The target is an acyl carrier protein from Halobacillus, with the sequence MADVFDFDQFKSKKEMKKVTKENIVYEIFLSTVTYVQRHSVVYYDNPLEYITTDTSLYDLFKGDHTSFFTAFEELIQYWNIDIDLKETLPADQEFDRFSTIGDVCMFIERRVDGSNA

The starting nanobody, numbered sequentially along its chain, is QVQLQESGGGLVQAGGSLRLSCAASERTIGTYAMGWFRQAPGREREFLAQIRPFSGNAYYAESVKDRTTISRDNAKNTVYLEMNNLNADDTGIYFCAAYRGYISSSGRTPDYWGQGTQVTVSS

A model of the two together, with the target as the first chain:
């Protein structure tokens, strides 16, 4: 595990109360939750009450690889990340590659330019 | 496609305040960073403020940060600019703008612009 930024602060509601809003990590976490919730089968009106970095993507999508692929594509477009989606999310391996919300957050963090962010 | 329409401009007395609104098309601005700029006659557009979509963090030009507030209401698909203690140098056309995708605090050229609304500060 790397980091310039530590996503462990999103593992619980108690830790979330400590997060500074000016940290790019907060934008990464909130954007990830937002795009995931737009497409997931499991939906919460108050997602920060239930979704943490340990939350299972497979559980949120009920195993729907296509909906996760769409959510992921929209999320990386927001972050201006230029990758080969089929190489990054091989068919039938999407939830093996990304098990949790936190795994997606770390993927984004490693690819955004942290200088001046 | 994002269409932006400013309102709330007009004649304001020196020392007064303005509150501008920017309504976006129904295709939601919930995932766009939004900004406000202004342009005096014969000058380049000047950045005033921007606000991020998810965190709501706001960033301001140093020259106006003490008297300026940007805010957003995603339910109304609207962004606001409040500016207090106006003077003649605040006269100009005020533009709402939107950024597709992430932007840093140093910003960049917006992707979409409103038509602008005239603000004139009288003595």
């Amino acid at each position: 595990m790397a980091d310039v930024f530590d996503f462990d602060q999103f593992k619980s509601k108690k830790e979330m109360k400590k997060v500074t809003k000016e940290n790019i990590v907060y934008e990464i976490f909130l954007s990830t939750v937002t795009y995931v919730q737009r497409h997931s089968v499991v939906y919460y009106d108050n997602p920060l009450e239930y979704i943490t970095t340990d939350t299972s993507l497979y559980d949120l999508f009920k195993g729907d690889h296509t909906s996760f692929f769409t959510a992921f594509e929209e999320l990386i477009q927001y972050w201006n990340i230029d990758i080969d989606l089929k190489e990054t999310l091989p068919a039938d391996q999407e939830f093996d590659r990304f098990s949790t919300i936190g795994d997606v957050c770390m993927f984004i963090e490693r690819r955004v330019d942290g200088s001046n962010a | 496609q994002v269409q932006l329409q400013e309102s709330g401009g007009g004649l304001v007395q020196a020392g007064g305040s303005l509150r501008l609104s920017c309504a976006a098309s129904e295709r939601t601005i919930g995932t766009y960073a939004m900004g406000w700029f202004r342009q005096a006659p014969g000058r380049e557009r000047e950045f005033l403020a921007q606000i991020r979509p998810f965190s709501g963090n706001a960033y301001y030009a140093e020259s106006v940060k003490d008297r300026t507030t940007i805010s957003r209401d995603n339910a109304k698909n609207t962004v606001y600019l409040e500016m207090n203690n106006l003077n003649a140098d605040d006269t100009g056309i005020y533009f709402c703008a939107a950024y597709r995708g992430y932007i840093s605090s140093s910003g960049r050229t917006p992707d979409y612009w409103g038509q602008g609304t005239q603000v004139t500060v009288s003595s």

Every structure and every effect on binding described here is computed, not measured.

The first mutant is R52A/F54M/N57A/Y102R. In CDR2, R52 grazes the target's E27, N57 has no steady partner, and F54 lies against target residues E27, L30, S31, T34, Y35 and Y78. Y102, in CDR3, packs against the target's I24, Y78 and W79 and hydrogen-bonds to Y78 and N80. With these substitutions, predicted recognition deteriorates sharply. No reliable pose emerges, plausibly because both large aromatic contacts go at once.

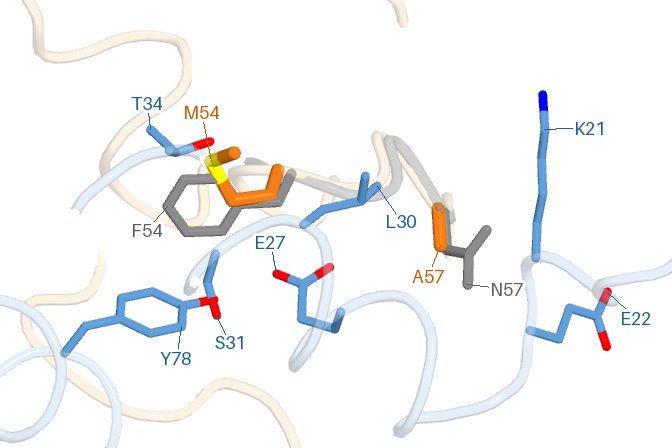
F54M and N57A overlaid on the earlier pose near target E27, L30 and Y78, with old side chains gray, new ones orange and target residues blue. Here and below, any dashes link polar atoms that lie close in one sampled model; the text goes by what most predictions agree on, which may be fewer bonds.

Next is S55G/S104R. S55 hydrogen-bonds to the target's E27 through both backbone and side chain, while S104 has no steady contact. The mutant is predicted to bind far less strongly than the starting design. It cannot be placed with confidence, and losing the serine hydroxyl is a possible cause.

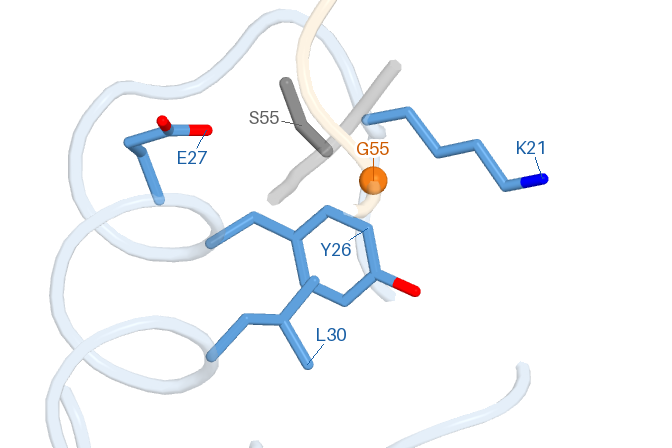
S55G overlaid on the earlier pose, beside target Y26 and E27.

T31R/S55K replaces the same serine along with T31, which rests on the target's Y35 from CDR1. Once these are in the sequence, expected affinity is much lower. The pose is again uncertain. Lysine complements the target's E27 in charge, but may be too long to reproduce serine's close hydrogen bonding.

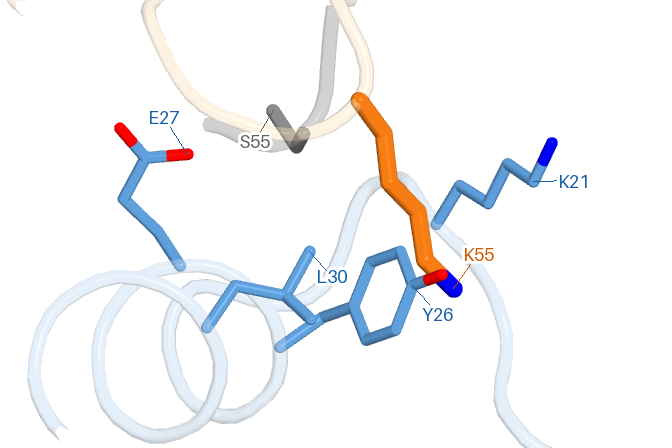
S55K overlaid on the earlier pose, near target Y26, E27 and L30.

R52L/N57A changes the arginine that grazes the target's E27 and the asparagine with no steady partner. Predicted recognition improves, making this the best design so far, and both substitutions are carried forward. In a shifted pose, L52 and S55 pack against the target's E27, and A57 brushes its K21 and E22. Leucine may suit the glutamate's hydrocarbon stem, though the two substitutions cannot be separated.

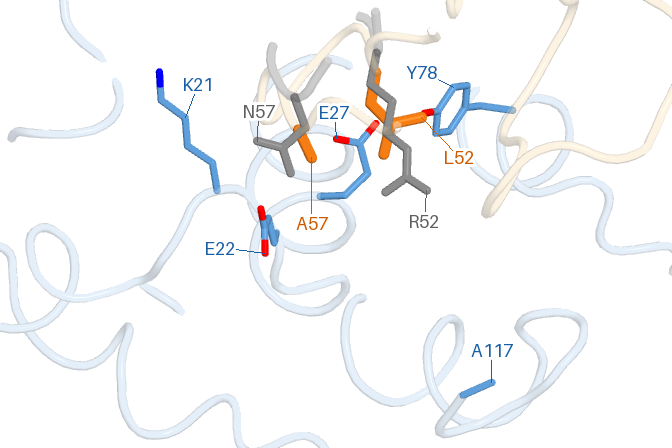
R52L and N57A with target K21, E22 and E27.

F54L/S55R/G101P/Y102K alters both aromatics, the serine bonded to the target's E27, and G101, which lightly touches its Y78 and N80. The mutant is modelled as binding far more weakly than the best design so far. It has no dependable pose, which probably reflects removing so much of the interface together.

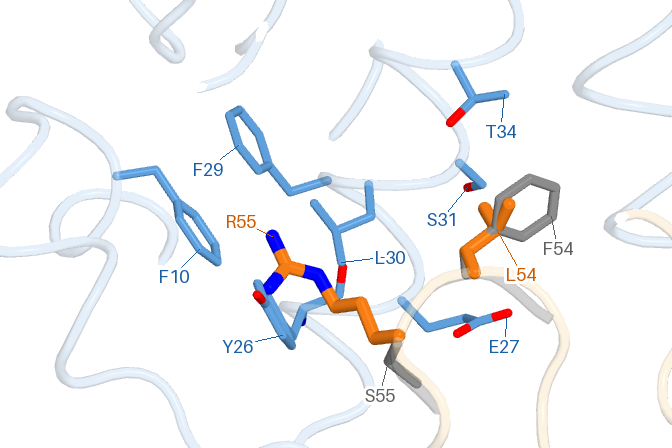
F54L and S55R overlaid on the earlier pose, near target Y26, E27 and L30.

In T31N/Y59E, both old residues are peripheral: T31 now only brushes the target's Y35, R38 and Y78, and Y59 its E22. With this pair, predicted affinity is lower. The binder docks differently, with N31 keeping the same light contacts and E59 packing on the target's V19 and hydrogen-bonding to T20 and N23. These added contacts do not explain the loss.

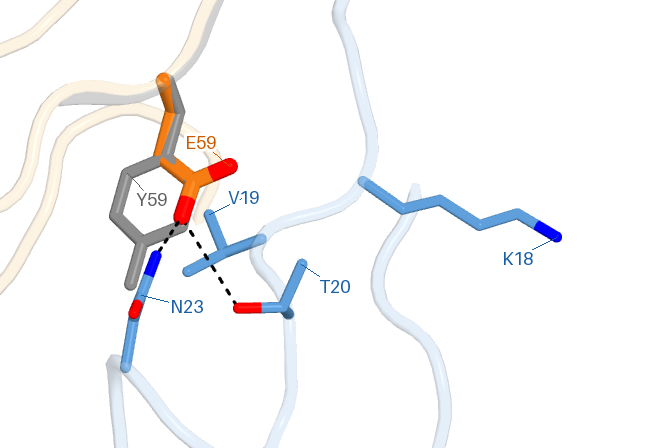
Y59E near target V19, T20 and N23, with the old binder laid onto the new pose.

Y32N/L52G/A57S/Y102K changes the unengaged Y32, the leucine on the target's E27, the alanine near its K21 and E22, and the tyrosine on its I24, Y78 and W79. Computed recognition falls steeply. No pose is convincing, perhaps because glycine and lysine give up nonpolar packing in two loops.

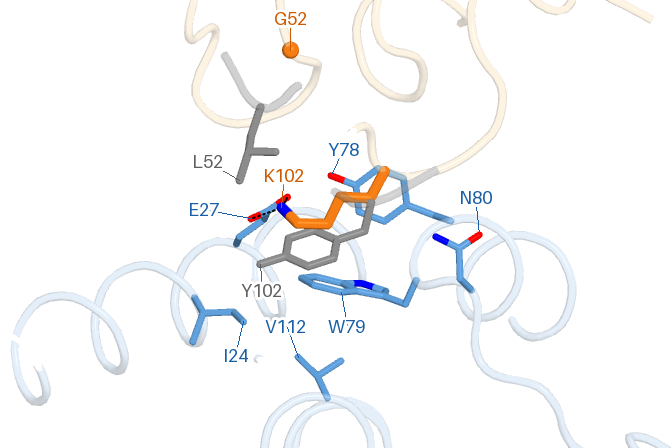
Y102K and L52G with target I24, E27, Y78 and W79.

L52I/A57L/G101Q/Y102W revisits three of those contacts and adds the glycine beside the target's Y78 and N80. This mutant is expected to bind much less strongly than the best design so far. The pose shifts, with I52 on the target's E27, L57 on K21 and E22, and Q101 bonded to the Q77 backbone. W102 retains most of the tyrosine's contacts but loses those to the target's E27 and N80. The larger side chains may fit less well, although the contacts hardly explain so large a drop.

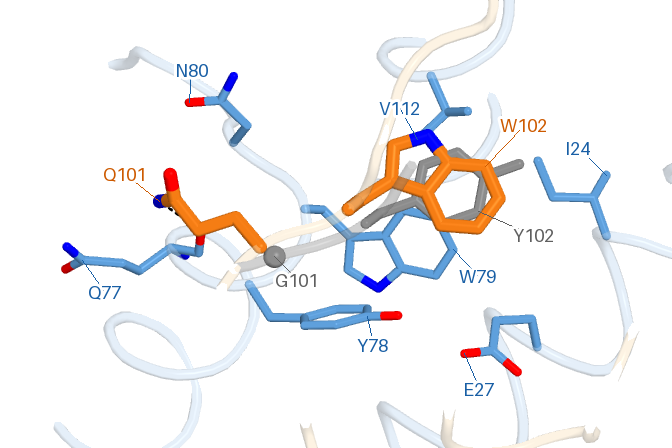
Y102W and G101Q with target I24, Q77, Y78 and W79.

L52D/P53I/A57Y/Y102K takes in P53, which packs against the target's Y78, along with the same leucine, alanine and tyrosine. Once these are made, modelled affinity is far lower. The binder finds no clear placement. An aspartate beside the target's E27 could be repelled, one of several possible causes.

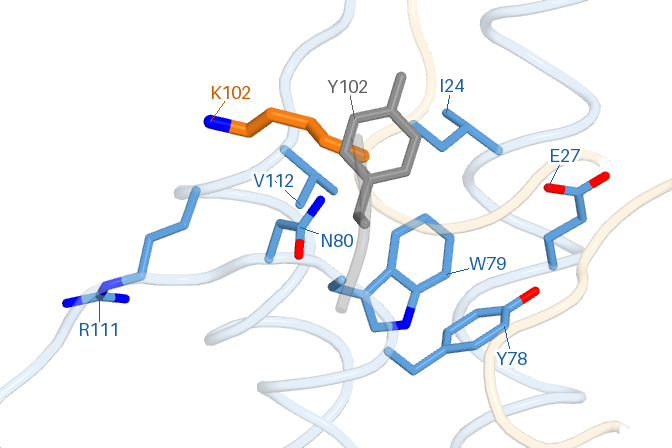
Y102K with target I24, Y78 and W79.

L52Y/S55L/A57L/Y102D replaces the three CDR2 residues along the target's K21, E22, Y26 and E27, and the tyrosine on its I24 and W79. Predicted recognition deteriorates greatly. The pose is unresolved, possibly because L55 has no hydroxyl to offer and D102 brings a charge to a largely nonpolar patch.

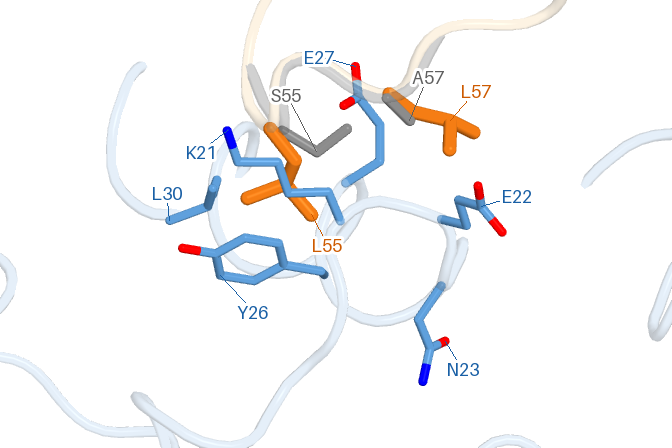
S55L and A57L overlaid on the earlier pose, near target E22, Y26 and E27.

In I29L/T31N/P53G/S105G, I29 and S105 have no steady contacts, T31 is peripheral, and P53 rests on the target's Y78. The mutant is predicted to bind less strongly than the best design so far. In a different pose, the backbones of N31 and G53 hydrogen-bond to the target's Y78 and E27 respectively. Glycine supplies an amide hydrogen that proline lacks, but the new bonds leave the decline unexplained.

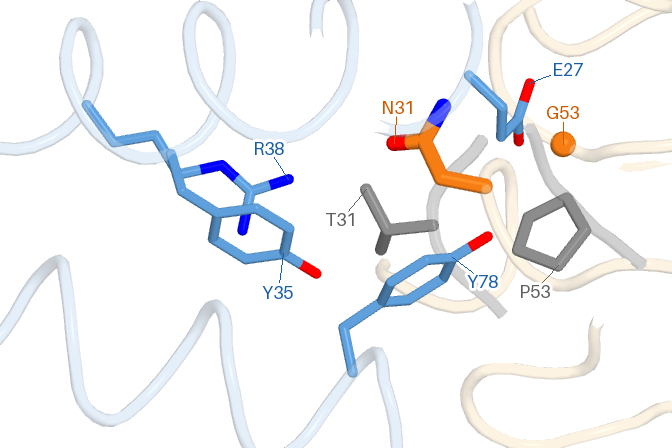
T31N and P53G with target E27, Y35, R38 and Y78.

Y59E/G101A changes two light contacts, Y59 with the target's E22 and G101 with its Y78 and N80. With both in place, expected affinity is much lower. The pose shifts, A57 packs on the target's N23, A101 brushes Q77, Y78 and N80, and E59 has no steady partner. The added methyl at 101 may restrict the CDR3 backbone.

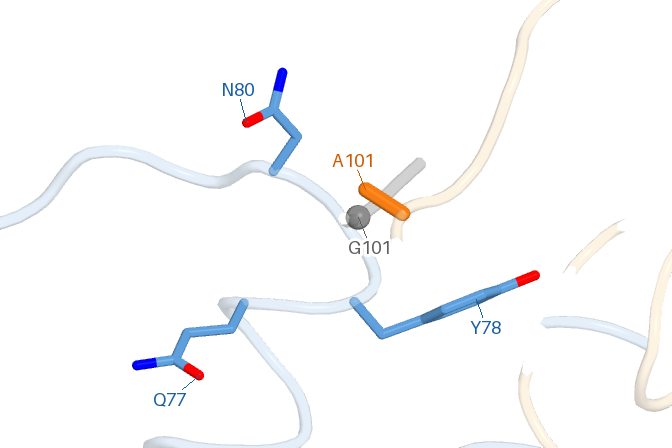
G101A with target Q77, Y78 and N80.

I29L/T31N/Y99G/S105G combines the peripheral threonine with three residues that have no steady target contact. Modelled recognition worsens markedly. As the pose shifts, N31 bonds to the target's R38, and R100 and G101 engage its Y78, while Y102 loses its hold on Y78 and N80. Two new glycines may let CDR3 rearrange, here without enough compensation elsewhere.

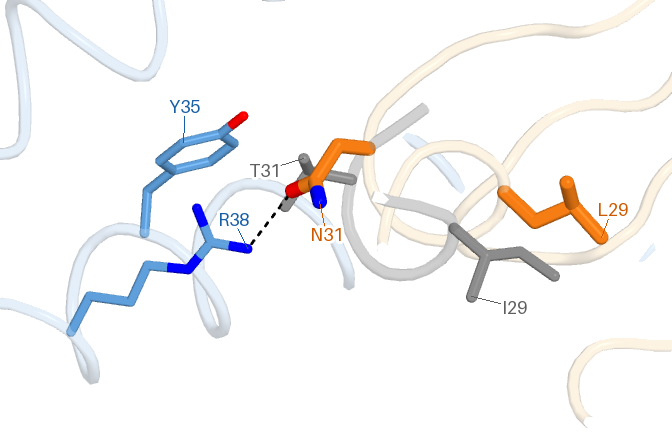
T31N and I29L with target Y35 and R38.

T31N/G101A pairs two residues that both graze the target's Y78. The mutant is computed to bind more weakly than the best design so far. In the shifted pose, N31 bonds to the target's R38, A57 packs on N23, and A101 still makes only light contact. Y102 gains the target's V112 but loses its bond to N80, again suggesting that alanine disturbs the loop.

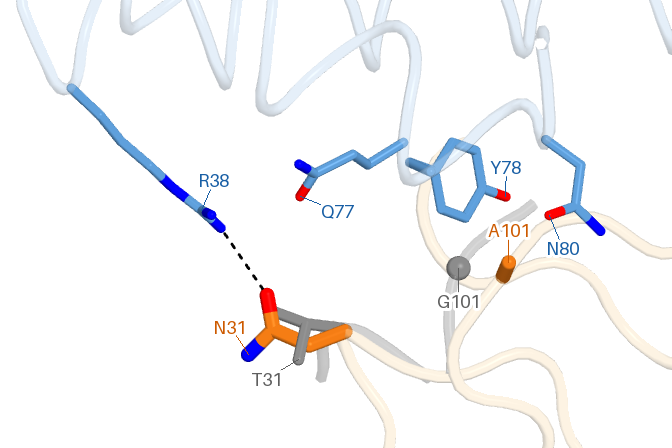
T31N and G101A near target R38, Y78 and N80, with the old binder laid onto the new pose.

I29V/L52I/P53L/Y102F changes the unengaged I29, the leucine on the target's E27, the proline on its Y78 and the CDR3 tyrosine. Once these are introduced, predicted affinity is far lower. No trustworthy pose remains. Phenylalanine keeps the ring, so the missing hydroxyl or a reshaped CDR2 could be responsible.

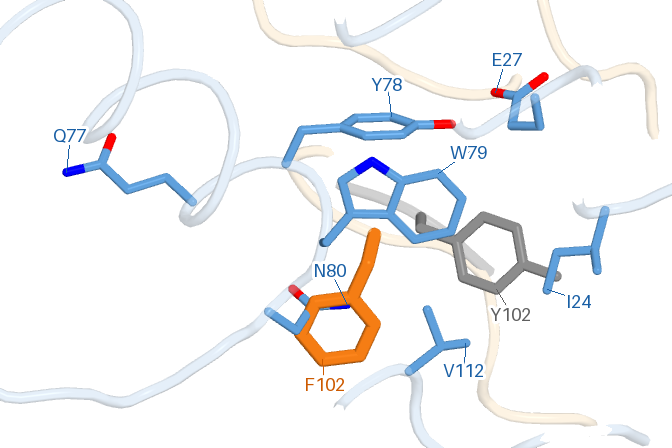
Y102F overlaid on the earlier pose, near target I24, Y78 and W79.

G101D/Y102R changes the adjacent CDR3 residues that meet the target's Y78 and N80. Expected recognition deteriorates severely. The complex cannot be modelled confidently, perhaps because two charged side chains suit this partly aromatic surface poorly.

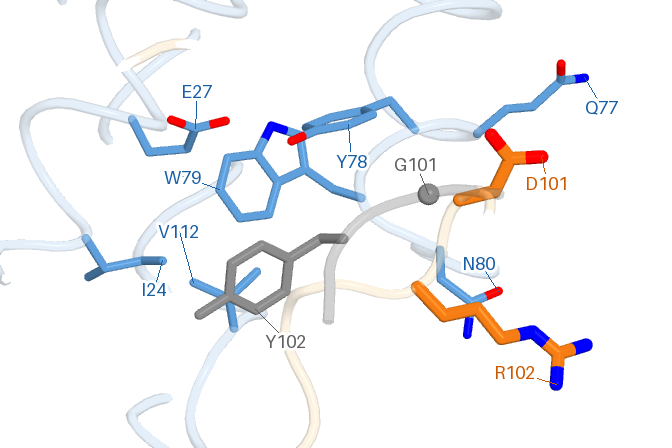
Y102R and G101D with target I24, Y78, W79 and N80.

P53G/Y102L replaces two residues that pack against the target's Y78. The mutant is predicted to bind much less strongly than the best design so far. The pose shifts, G53 bonds to the target's E27 and R100 meets Y78, but S55 loses its packing on E27. L102 retains only the target's I24, so leucine seems unable to match the tyrosine's reach.

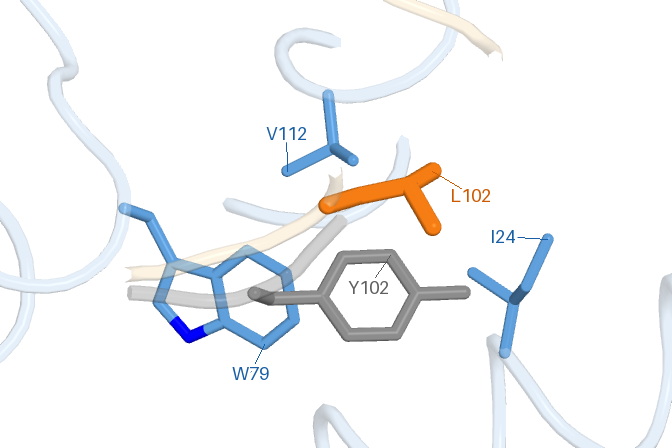
Y102L near target I24, W79 and V112, with the old binder laid onto the new pose.

T31N/P53G/Y59E/Y99G changes the peripheral T31 and Y59, the proline on the target's Y78, and the unengaged Y99. With these four, predicted affinity is higher, and all are kept. The binder docks differently: the backbones of N31 and G53 bond to the target's Y78 and E27, and E59 packs on T20 and bonds to N23, while G99 makes no steady contact. Each substitution has appeared in a mutant that fared worse, so the gain probably depends on their supporting this pose together.

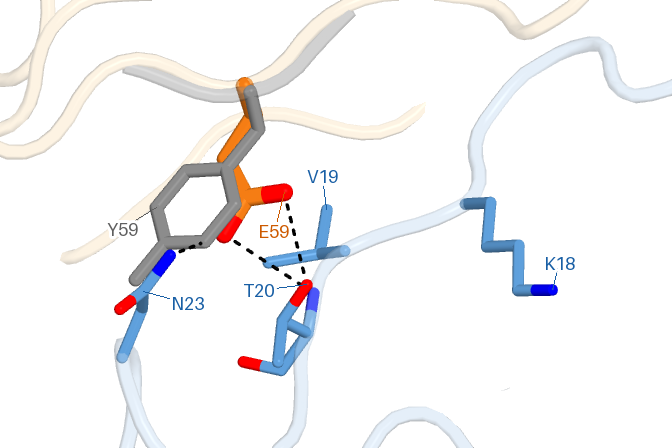
Y59E near target T20 and N23, with the old binder laid onto the new pose.

That mutant, T31N/R52L/P53G/N57A/Y59E/Y99G relative to the start, is the best overall, with a confident modelled interface and far better predicted binding than the starting nanobody. Its sequence is QVQLQESGGGLVQAGGSLRLSCAASERTIGNYAMGWFRQAPGREREFLAQILGFSGAAEYAESVKDRTTISRDNAKNTVYLEMNNLNADDTGIYFCAAGRGYISSSGRTPDYWGQGTQVTVSS

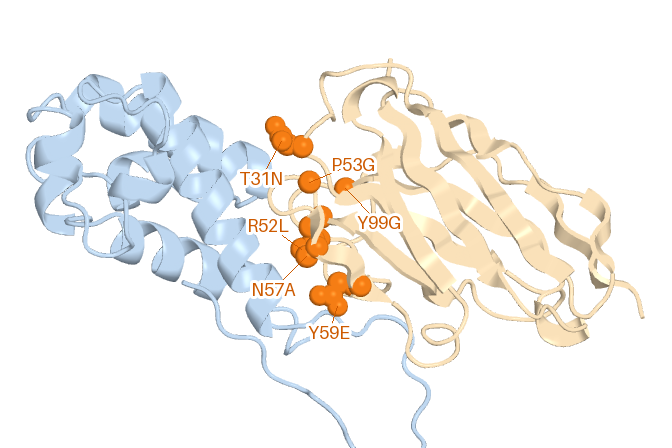
The final complex, with the target pale blue, the binder pale orange and the side chains that differ from the start as orange spheres.

The predictions favor a binder whose CDR2 wraps the target's E27, with backbone hydrogen bonds from G53, F54 and S55 and another from the serine hydroxyl. They favor an aromatic ring at 54, against the target's L30, S31, T34 and Y78. Leucine at 52 and alanine at 57 provide compact nonpolar packing around the target's N23, which E59 hydrogen-bonds.

The second anchor is the target's Y78, met by N31, Y32, R100 and G101. R100 also bonds to the target's Q77 and N80, and R108 to its W79 backbone. Tyrosine is favored at 102, where it ends up packing on the target's I24 and bonding to the V112 backbone.

The predictions argue against replacing F54, S55, G101 or Y102, especially with charged residues. Every mutant that altered one of them fared worse, although none was changed alone. They also favor taking N31, G53, E59 and G99 as a set, since the smaller combinations tried brought new hydrogen bonds at times, but never better predicted binding.